Reading an antibody interface with a UPF0147 family protein

The target is a UPF0147 family protein from Methanobrevibacter sp., or possibly one domain of it: MSSQIDEVCEILDYIADNNTVPRNIREAAGDSSNLLKDEEQDQSIKISTVLGKLDEISNDPNIPVHARTLIWEVLSKLESI

The starting antibody Fv has a heavy chain (HC) and a light chain (LC), each numbered sequentially: VH: QVQLQQSDAELVKPGASVKISCKASGYTFTSNFIHWVKQKPEQGLEWIGYIEMEDGDTKYNEKFKGKATLTADKSSSTAYMQLNSLTSEDSAVYFCKMLNEFYWGQGTTLTVSS VL: DIVMTQSQKFMSTSLGNRVSVTCKASQNIMIVLAWFQQKPGQSPKTLIYSASYRFSGVPDRFTGSGSGTDFTLTINNVQSEDLAEYFCQQSYSTSLTFGGGTKLEIK

Here is the predicted structure of the unmutated complex.
Amino acid sequence: MSSQIDEVCEILDYIADNNTVPRNIREAAGDSSNLLKDEEQDQSIKISTVLGKLDEISNDPNIPVHARTLIWEVLSKLESI
Amino acid sequence: QVQLQQSDAELVKPGASVKISCKASGYTFTSNFIHWVKQKPEQGLEWIGYIEMEDGDTKYNEKFKGKATLTADKSSSTAYMQLNSLTSEDSAVYFCKMLNEFYWGQGTTLTVSS
Amino acid sequence: DIVMTQSQKFMSTSLGNRVSVTCKASQNIMIVLAWFQQKPGQSPKTLIYSASYRFSGVPDRFTGSGSGTDFTLTINNVQSEDLAEYFCQQSYSTSLTFGGGTKLEIK
Repeated sequence: MSSQIDEVCEILDYIADNNTVPRNIREAAGDSSNLLKDEEQDQSIKISTVLGKLDEISNDPNIPVHARTLIWEVLSKLESI
Repeated sequence: QVQLQQSDAELVKPGASVKISCKASGYTFTSNFIHWVKQKPEQGLEWIGYIEMEDGDTKYNEKFKGKATLTADKSSSTAYMQLNSLTSEDSAVYFCKMLNEFYWGQGTTLTVSS
Repeated sequence: DIVMTQSQKFMSTSLGNRVSVTCKASQNIMIVLAWFQQKPGQSPKTLIYSASYRFSGVPDRFTGSGSGTDFTLTINNVQSEDLAEYFCQQSYSTSLTFGGGTKLEIK
């Protein structure tokens, strides 16, 4: 897939494996990375699904700031696709 | 608004122990990491370790293993650092900080003097 | 351990000028870097997090840039209250490390 998708998945995988990030955020990042890697689904549908999920999480008042900014970076990259 | 309130300054004798507290308030998330940092005059900042408030998991800088013990009381949102076998090298300002929200406590000055 | 290096220990400038404080990481830390300001007798105060995001209440004249290993804090239109020491910190690892600090004087 495109190098932009690879970069996004790298950030998401970092979040998913980072134990300083709350478990619910780690799971969302991991699920999003797995969805973006799934070649059985249409790319525009995968991107819009991930954008919606991550946008919801980035606005959650319980999200810690260090995780929120990484998610913002992912959103910015995905929106440019 | 997030606040980290540390316990008052301590003056203690060599060989004693001290327990410094850090009470966190004003946040709504369920998991938080409280880090402890040492600062001596004219020296840099040294990371001591962290405690995860939810489950009590800890990690220590190898330099501080045996010196520092980190604990937490989840019900009061308070983290503690105990420093043992104090020497003059332990005289410093100790900060707690919240990694997740980038807030620092006000600092606790420890003076170890005979 | 990830070593954070601030090669300039001391910098001097004039009011209204632009100054840049640099910080180098010994390995790729993506954007997981923060900048702090510390005045004598005070606790550190967060200026920048995630390399480029300003913390609440921090004036627009403070900007952060960089990713990977090379990071810069830029102070535009330097004011007298900017007299302080500036530290970088990585939290890419759960074992935090700090730069050695850069003391800014204003003439």

All structures and binding outcomes here are predictions from modelled interfaces, not measurements.

The first step is HC E101V, in CDR-H3, where Glu101 makes no steady contact with the target. After this change, the binder is predicted to hold on far more loosely than the baseline, the best design so far. The valine variant cannot be placed with confidence, so contacts offer no explanation. The glutamate may support the loop indirectly, and it stays.

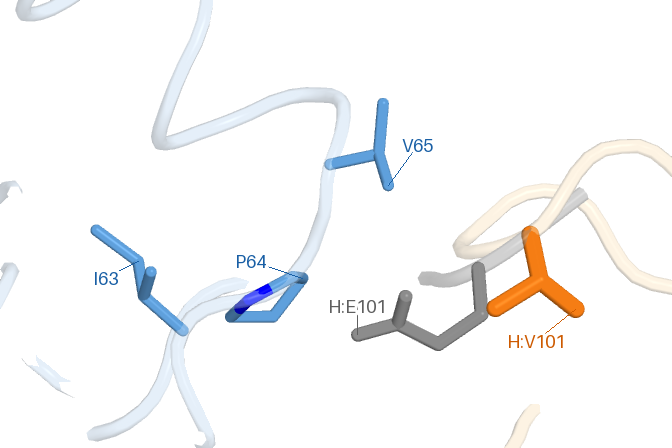
HC E101V near target Ile63, Pro64 and Val65, with the old side chain gray, the new one orange and target residues blue. Throughout, dashed lines are the polar contacts of just the one model drawn; the text goes by what most predictions agree on, which may be fewer bonds.

Next comes HC S31E in CDR-H1, where the serine only grazes target Pro22. If you make this change, predicted binding stays about the same. The longer glutamate does rest against Pro22, but that contact seems to add little, and the baseline keeps serine.

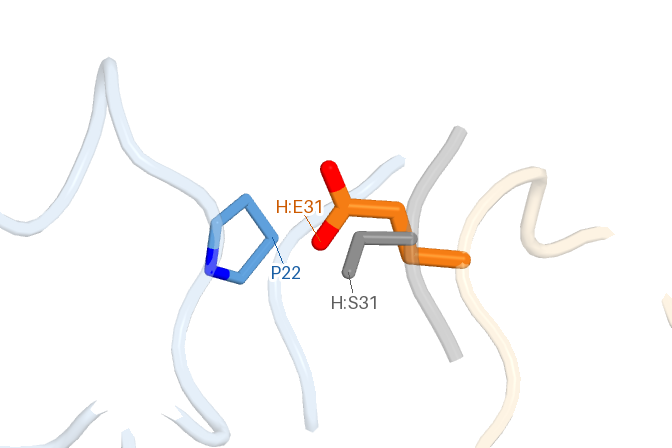
HC S31E beside target Pro22.

HC F102E replaces a CDR-H3 phenylalanine that lies against target Val65. With it, the modelled complex seems more tightly bound, and this design becomes the baseline. The glutamate hardly reaches Val65, so direct contact does not explain the gain. Perhaps a flexible, charged side chain suits the loop better than a bulky ring.

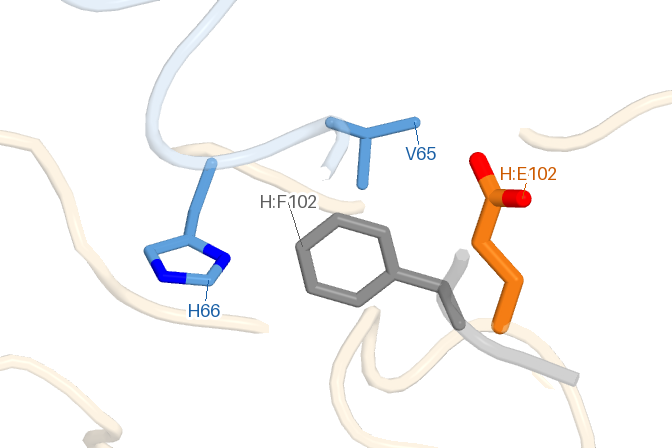
HC F102E with target Val65 and His66.

The next step pairs HC L99V with LC Y92W. HC Leu99 in CDR-H3 sits against target Thr20 and His66, while LC Tyr92 in CDR-L3 lies on target Tyr14 and hydrogen-bonds to it through the backbone. The pair leaves the predicted hold looser, and neither is kept. Tryptophan preserves both interactions with Tyr14, whereas the shorter valine gives up leucine's contacts and only brushes target Val65. That makes lost reach a plausible cause, though the changes are not separated.

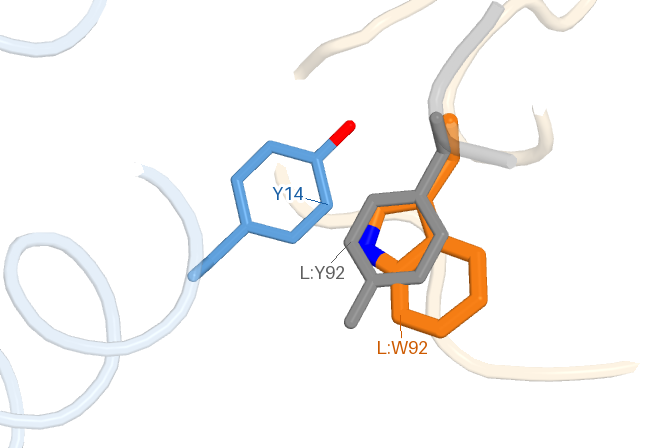
LC Y92W against target Tyr14.

HC N100D puts a charge on a CDR-H3 position where asparagine lightly touches target Val65. Afterwards, the binder is expected to grip more loosely than the baseline, so asparagine stays. The aspartate meets target Pro64, while LC Met30 loses contact with target Glu10. A carboxylate may be costly beside the nonpolar Pro64 and Val65, which offer it no compensating charge.

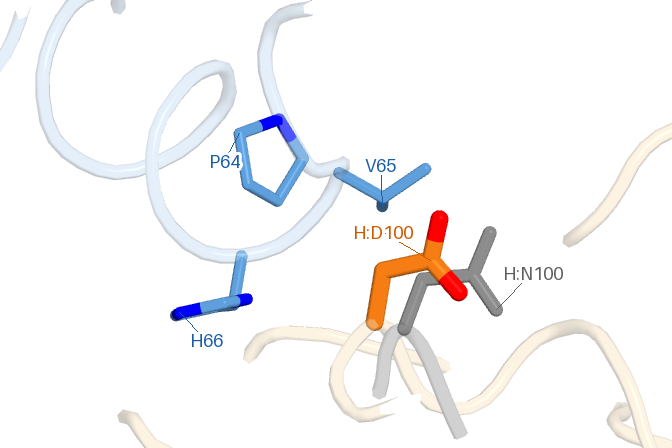
HC N100D near target Pro64, Val65 and His66.

LC T94R lengthens a CDR-L3 residue that rests on target Thr20. Make this change and computed binding drops sharply, so it is discarded. Arginine contacts target Asn19 instead and forms a hydrogen bond with it. A new hydrogen bond need not be a net gain: fitting a long, charged side chain against this loop may cost more than the bond returns.

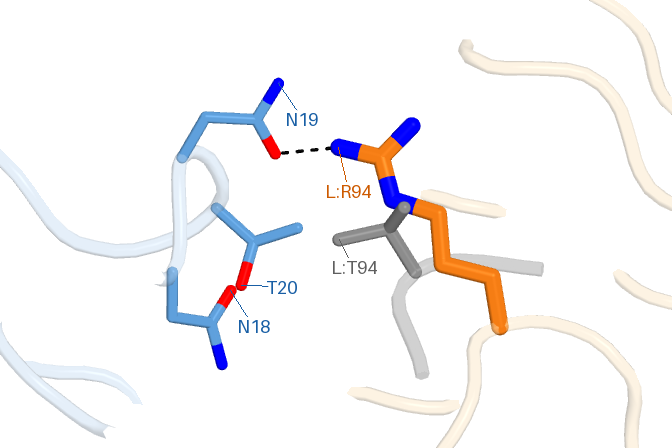
LC T94R with target Asn18, Asn19 and Thr20.

HC E102W revisits the glutamate that just skims target Val65. With tryptophan there, the modelled complex seems far more loosely bound, and glutamate remains. The large ring makes no more contact than the glutamate did. Together with the phenylalanine result, this suggests that aromatic bulk is a burden here, or that the charge itself helps.

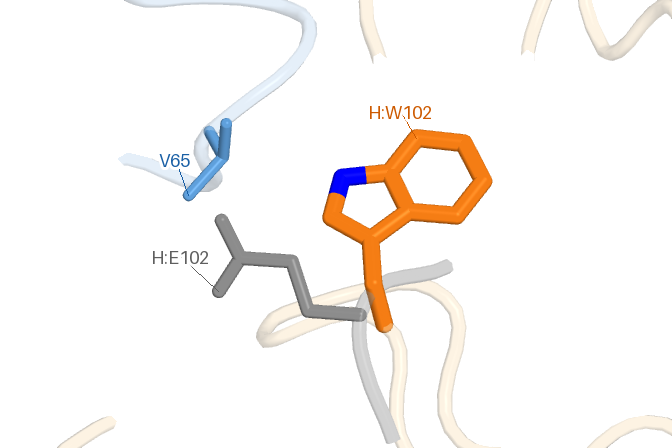
HC E102W near target Val65.

LC Y49F/Y53R alters neighbouring tyrosines. Framework Tyr49 lies against target Val65 and Thr69, and Tyr53 in CDR-L2 covers target Thr69 and Trp72. The pair leaves the predicted hold much looser and is dropped. Phenylalanine keeps Val65 and arginine keeps Trp72, but both lose Thr69. HC Tyr50 gains contact with target Thr20, while HC Leu99 loses target His66 and LC Ile31 loses target Glu73. Poorer coverage of this target helix is a likely cause, though this step cannot divide the blame.

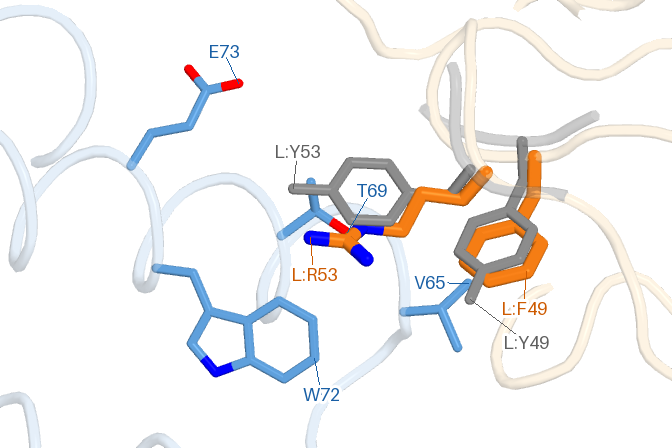
LC Y49F/Y53R with target Val65, Thr69, Trp72 and Glu73.

LC Y53S changes only the tyrosine spanning target Thr69 and Trp72. After it, the binder is predicted to hold on far more loosely, so the baseline stands. Serine scarcely reaches Thr69 and misses Trp72, and LC Met30 again loses target Glu10. Serine still has a hydroxyl, so the broad aromatic ring is probably what this stretch of helix needs.

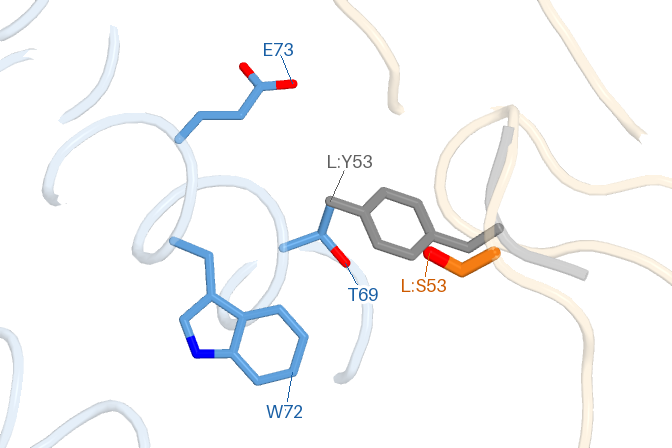
LC Y53S facing target Thr69, Trp72 and Glu73.

HC E101P returns to the CDR-H3 glutamate with no lasting target contact. If you make this change, predicted binding goes down, and it is not kept. Proline makes no steady contact either, yet HC Thr30 loses a backbone hydrogen bond to target Asn62, HC Leu99 loses target His66, and LC Thr94 loses target Thr20. Valine and proline both restrict the backbone and remove the charge, so either effect might disturb how the binder sits.

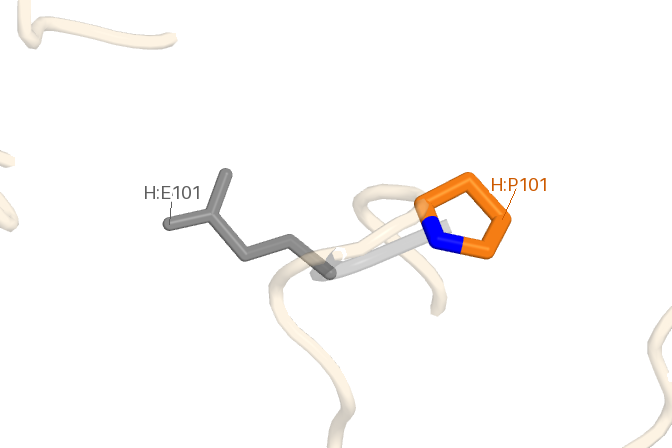
HC E101P, with no target residue close enough to be drawn.

HC L99N/E102M changes the leucine against target Thr20 and His66, along with the glutamate at the fringe of target Val65. With both, the modelled complex seems more loosely bound, and the baseline is unchanged. Asparagine finds no stable contact, and methionine only brushes Val65. Lost packing at HC 99, lost charge at HC 102, or both could be responsible.

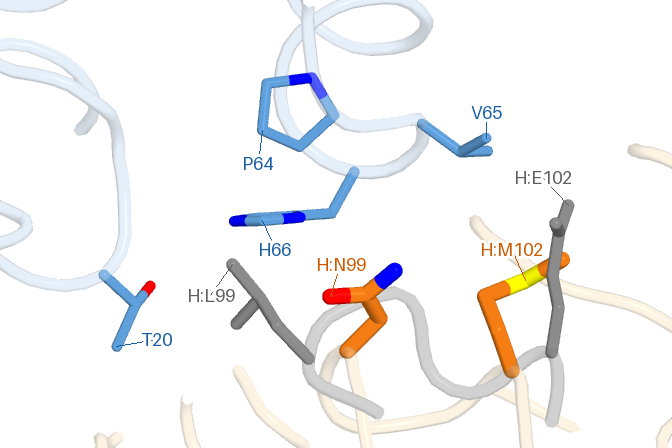
HC L99N/E102M with target Thr20, Pro64, Val65 and His66.

LC V32L extends a CDR-L1 valine that only lightly touches target Tyr14, His66 and Leu70. It leaves the predicted hold tighter and joins the baseline. Leucine settles against all of those residues. Its extra carbon probably fills a gap between the target helices, burying more nonpolar surface without introducing a polar group that needs a partner.

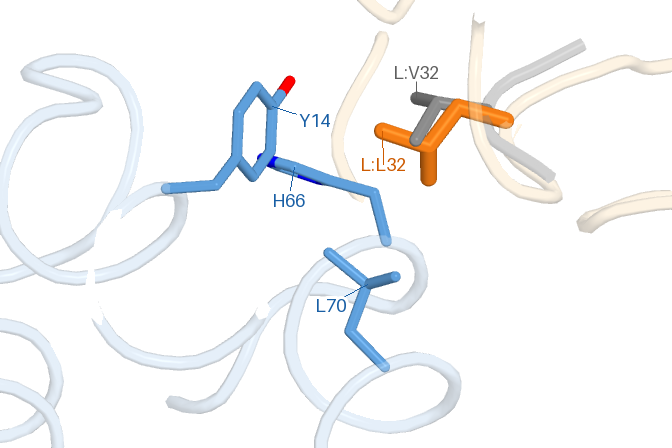
LC V32L among target Tyr14, His66 and Leu70.

In HC M53L/L99H, Met53 in CDR-H2 has no steady target contact, and Leu99 in the current baseline only grazes target His66. After these changes, the binder is expected to hold on more tightly, and both are carried forward. Leu53 still makes no steady contact, while His99 lies against target Thr20. HC Tyr50 gains a hydrogen bond to target Asn19, and LC Thr94 loses Thr20. Histidine's flat, polar ring may suit this polar loop, but neither change can take the credit alone.

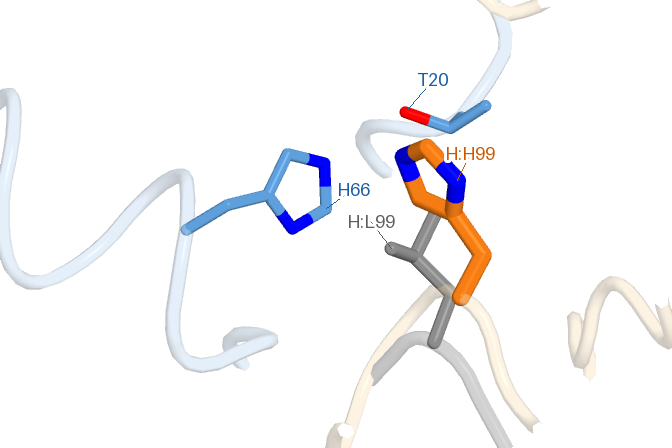
HC L99H with target Thr20 and His66.

LC Y49F, now on its own, removes the hydroxyl from the tyrosine against target Val65 and Thr69. Make it and computed binding stays about level, so the baseline keeps tyrosine. Phenylalanine holds both contacts, suggesting that the ring does the work. This points to LC Y53R as the main problem in the earlier pair, although the baseline has since changed.

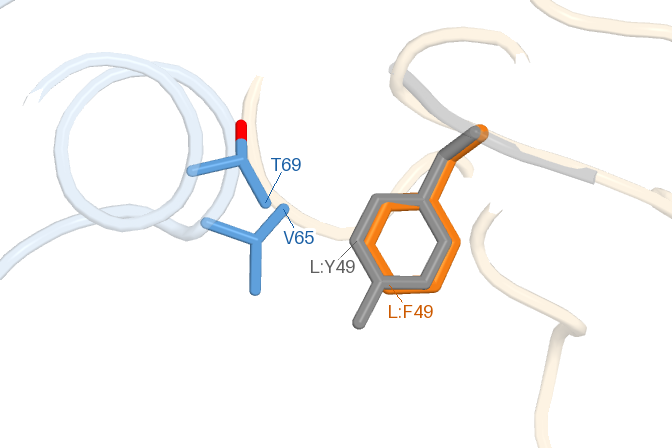
LC Y49F against target Val65 and Thr69.

HC F29H swaps a CDR-H1 ring that lies along target Asn62, Ile63 and Pro64. With histidine, the modelled complex seems about as tightly bound, and the change is not adopted. The smaller, more polar ring retains only Asn62, so the other contacts appear to contribute little or to be compensated.

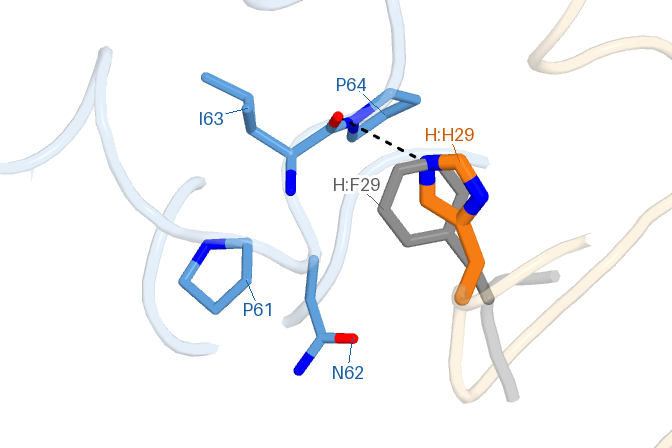
HC F29H beside target Pro61, Asn62, Ile63 and Pro64.

HC E52D/H99L shortens a CDR-H2 glutamate with no steady target contact and restores leucine where histidine meets target Thr20. The pair leaves the predicted hold looser and is rejected. Asp52 makes no steady contact, and Leu99 lies against target Pro64. HC Thr28 and Thr30 gain hydrogen bonds to target Asn62, and Thr30 meets target Pro22. However, HC Tyr50 loses its bond to target Asn19, and HC Asn100 loses both target Pro64 and a backbone-to-backbone hydrogen bond with target Val65. This fits a useful role for HC His99, though E52D may contribute.

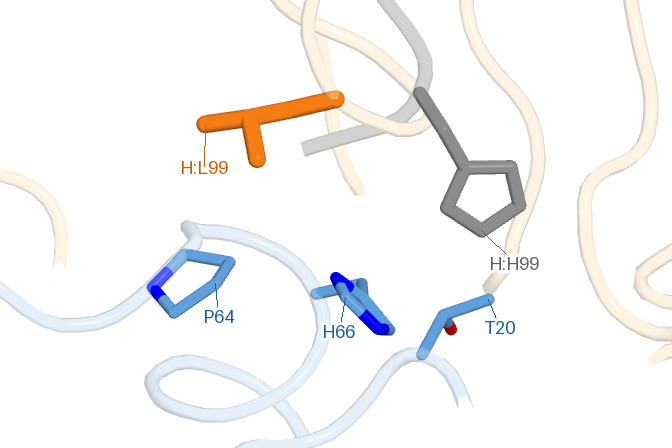
HC H99L with target Thr20, Pro64 and His66.

The best design overall carries HC M53L/L99H/F102E and LC V32L. It is predicted to bind far better than the starting design, with a confidently modelled interface: VH: QVQLQQSDAELVKPGASVKISCKASGYTFTSNFIHWVKQKPEQGLEWIGYIELEDGDTKYNEKFKGKATLTADKSSSTAYMQLNSLTSEDSAVYFCKMHNEEYWGQGTTLTVSS VL: DIVMTQSQKFMSTSLGNRVSVTCKASQNIMILLAWFQQKPGQSPKTLIYSASYRFSGVPDRFTGSGSGTDFTLTINNVQSEDLAEYFCQQSYSTSLTFGGGTKLEIK

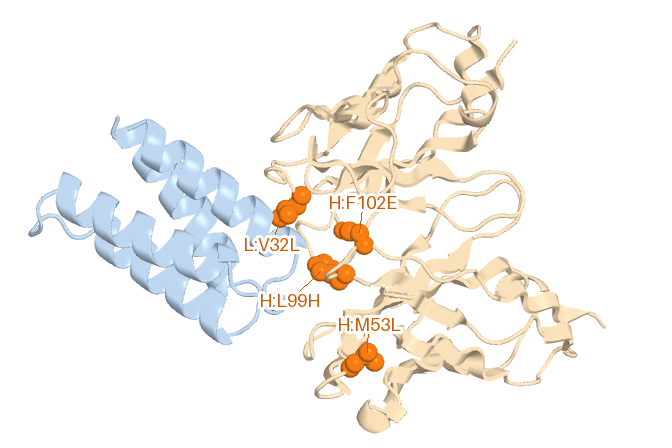
The whole final complex, with the target pale blue, the binder pale orange and side chains that differ from the start as orange spheres.

Against the target's helices, the predictions favor nonpolar and aromatic side chains from the light chain. Leucine at LC 32 reaches target Tyr14 and Leu70, with LC Met30, Ile31 and Tyr92 covering the surrounding surface. Tyrosine at LC 53 spans target Thr69 and Trp72. Either tyrosine or phenylalanine serves at LC 49, and LC Ser50 hydrogen-bonds to Thr69.

Against the target's loops, the predictions favor rings and neutral polar groups from the heavy chain. HC Phe33, Tyr50 and His99 meet target Asn19 and Thr20, although the case for histidine rests on paired changes. HC Tyr27, Phe29 and Asn100 engage the target from Asn62 to Val65, with histidine tolerated at HC 29. Glutamate is preferred at HC 101 and 102 despite little direct contact.

The predictions argue against aromatic bulk at HC 102, valine or proline at HC 101, aspartate at HC 100, arginine at LC 94, and losing the ring at LC 53. More tentatively, they disfavor short side chains at HC 99.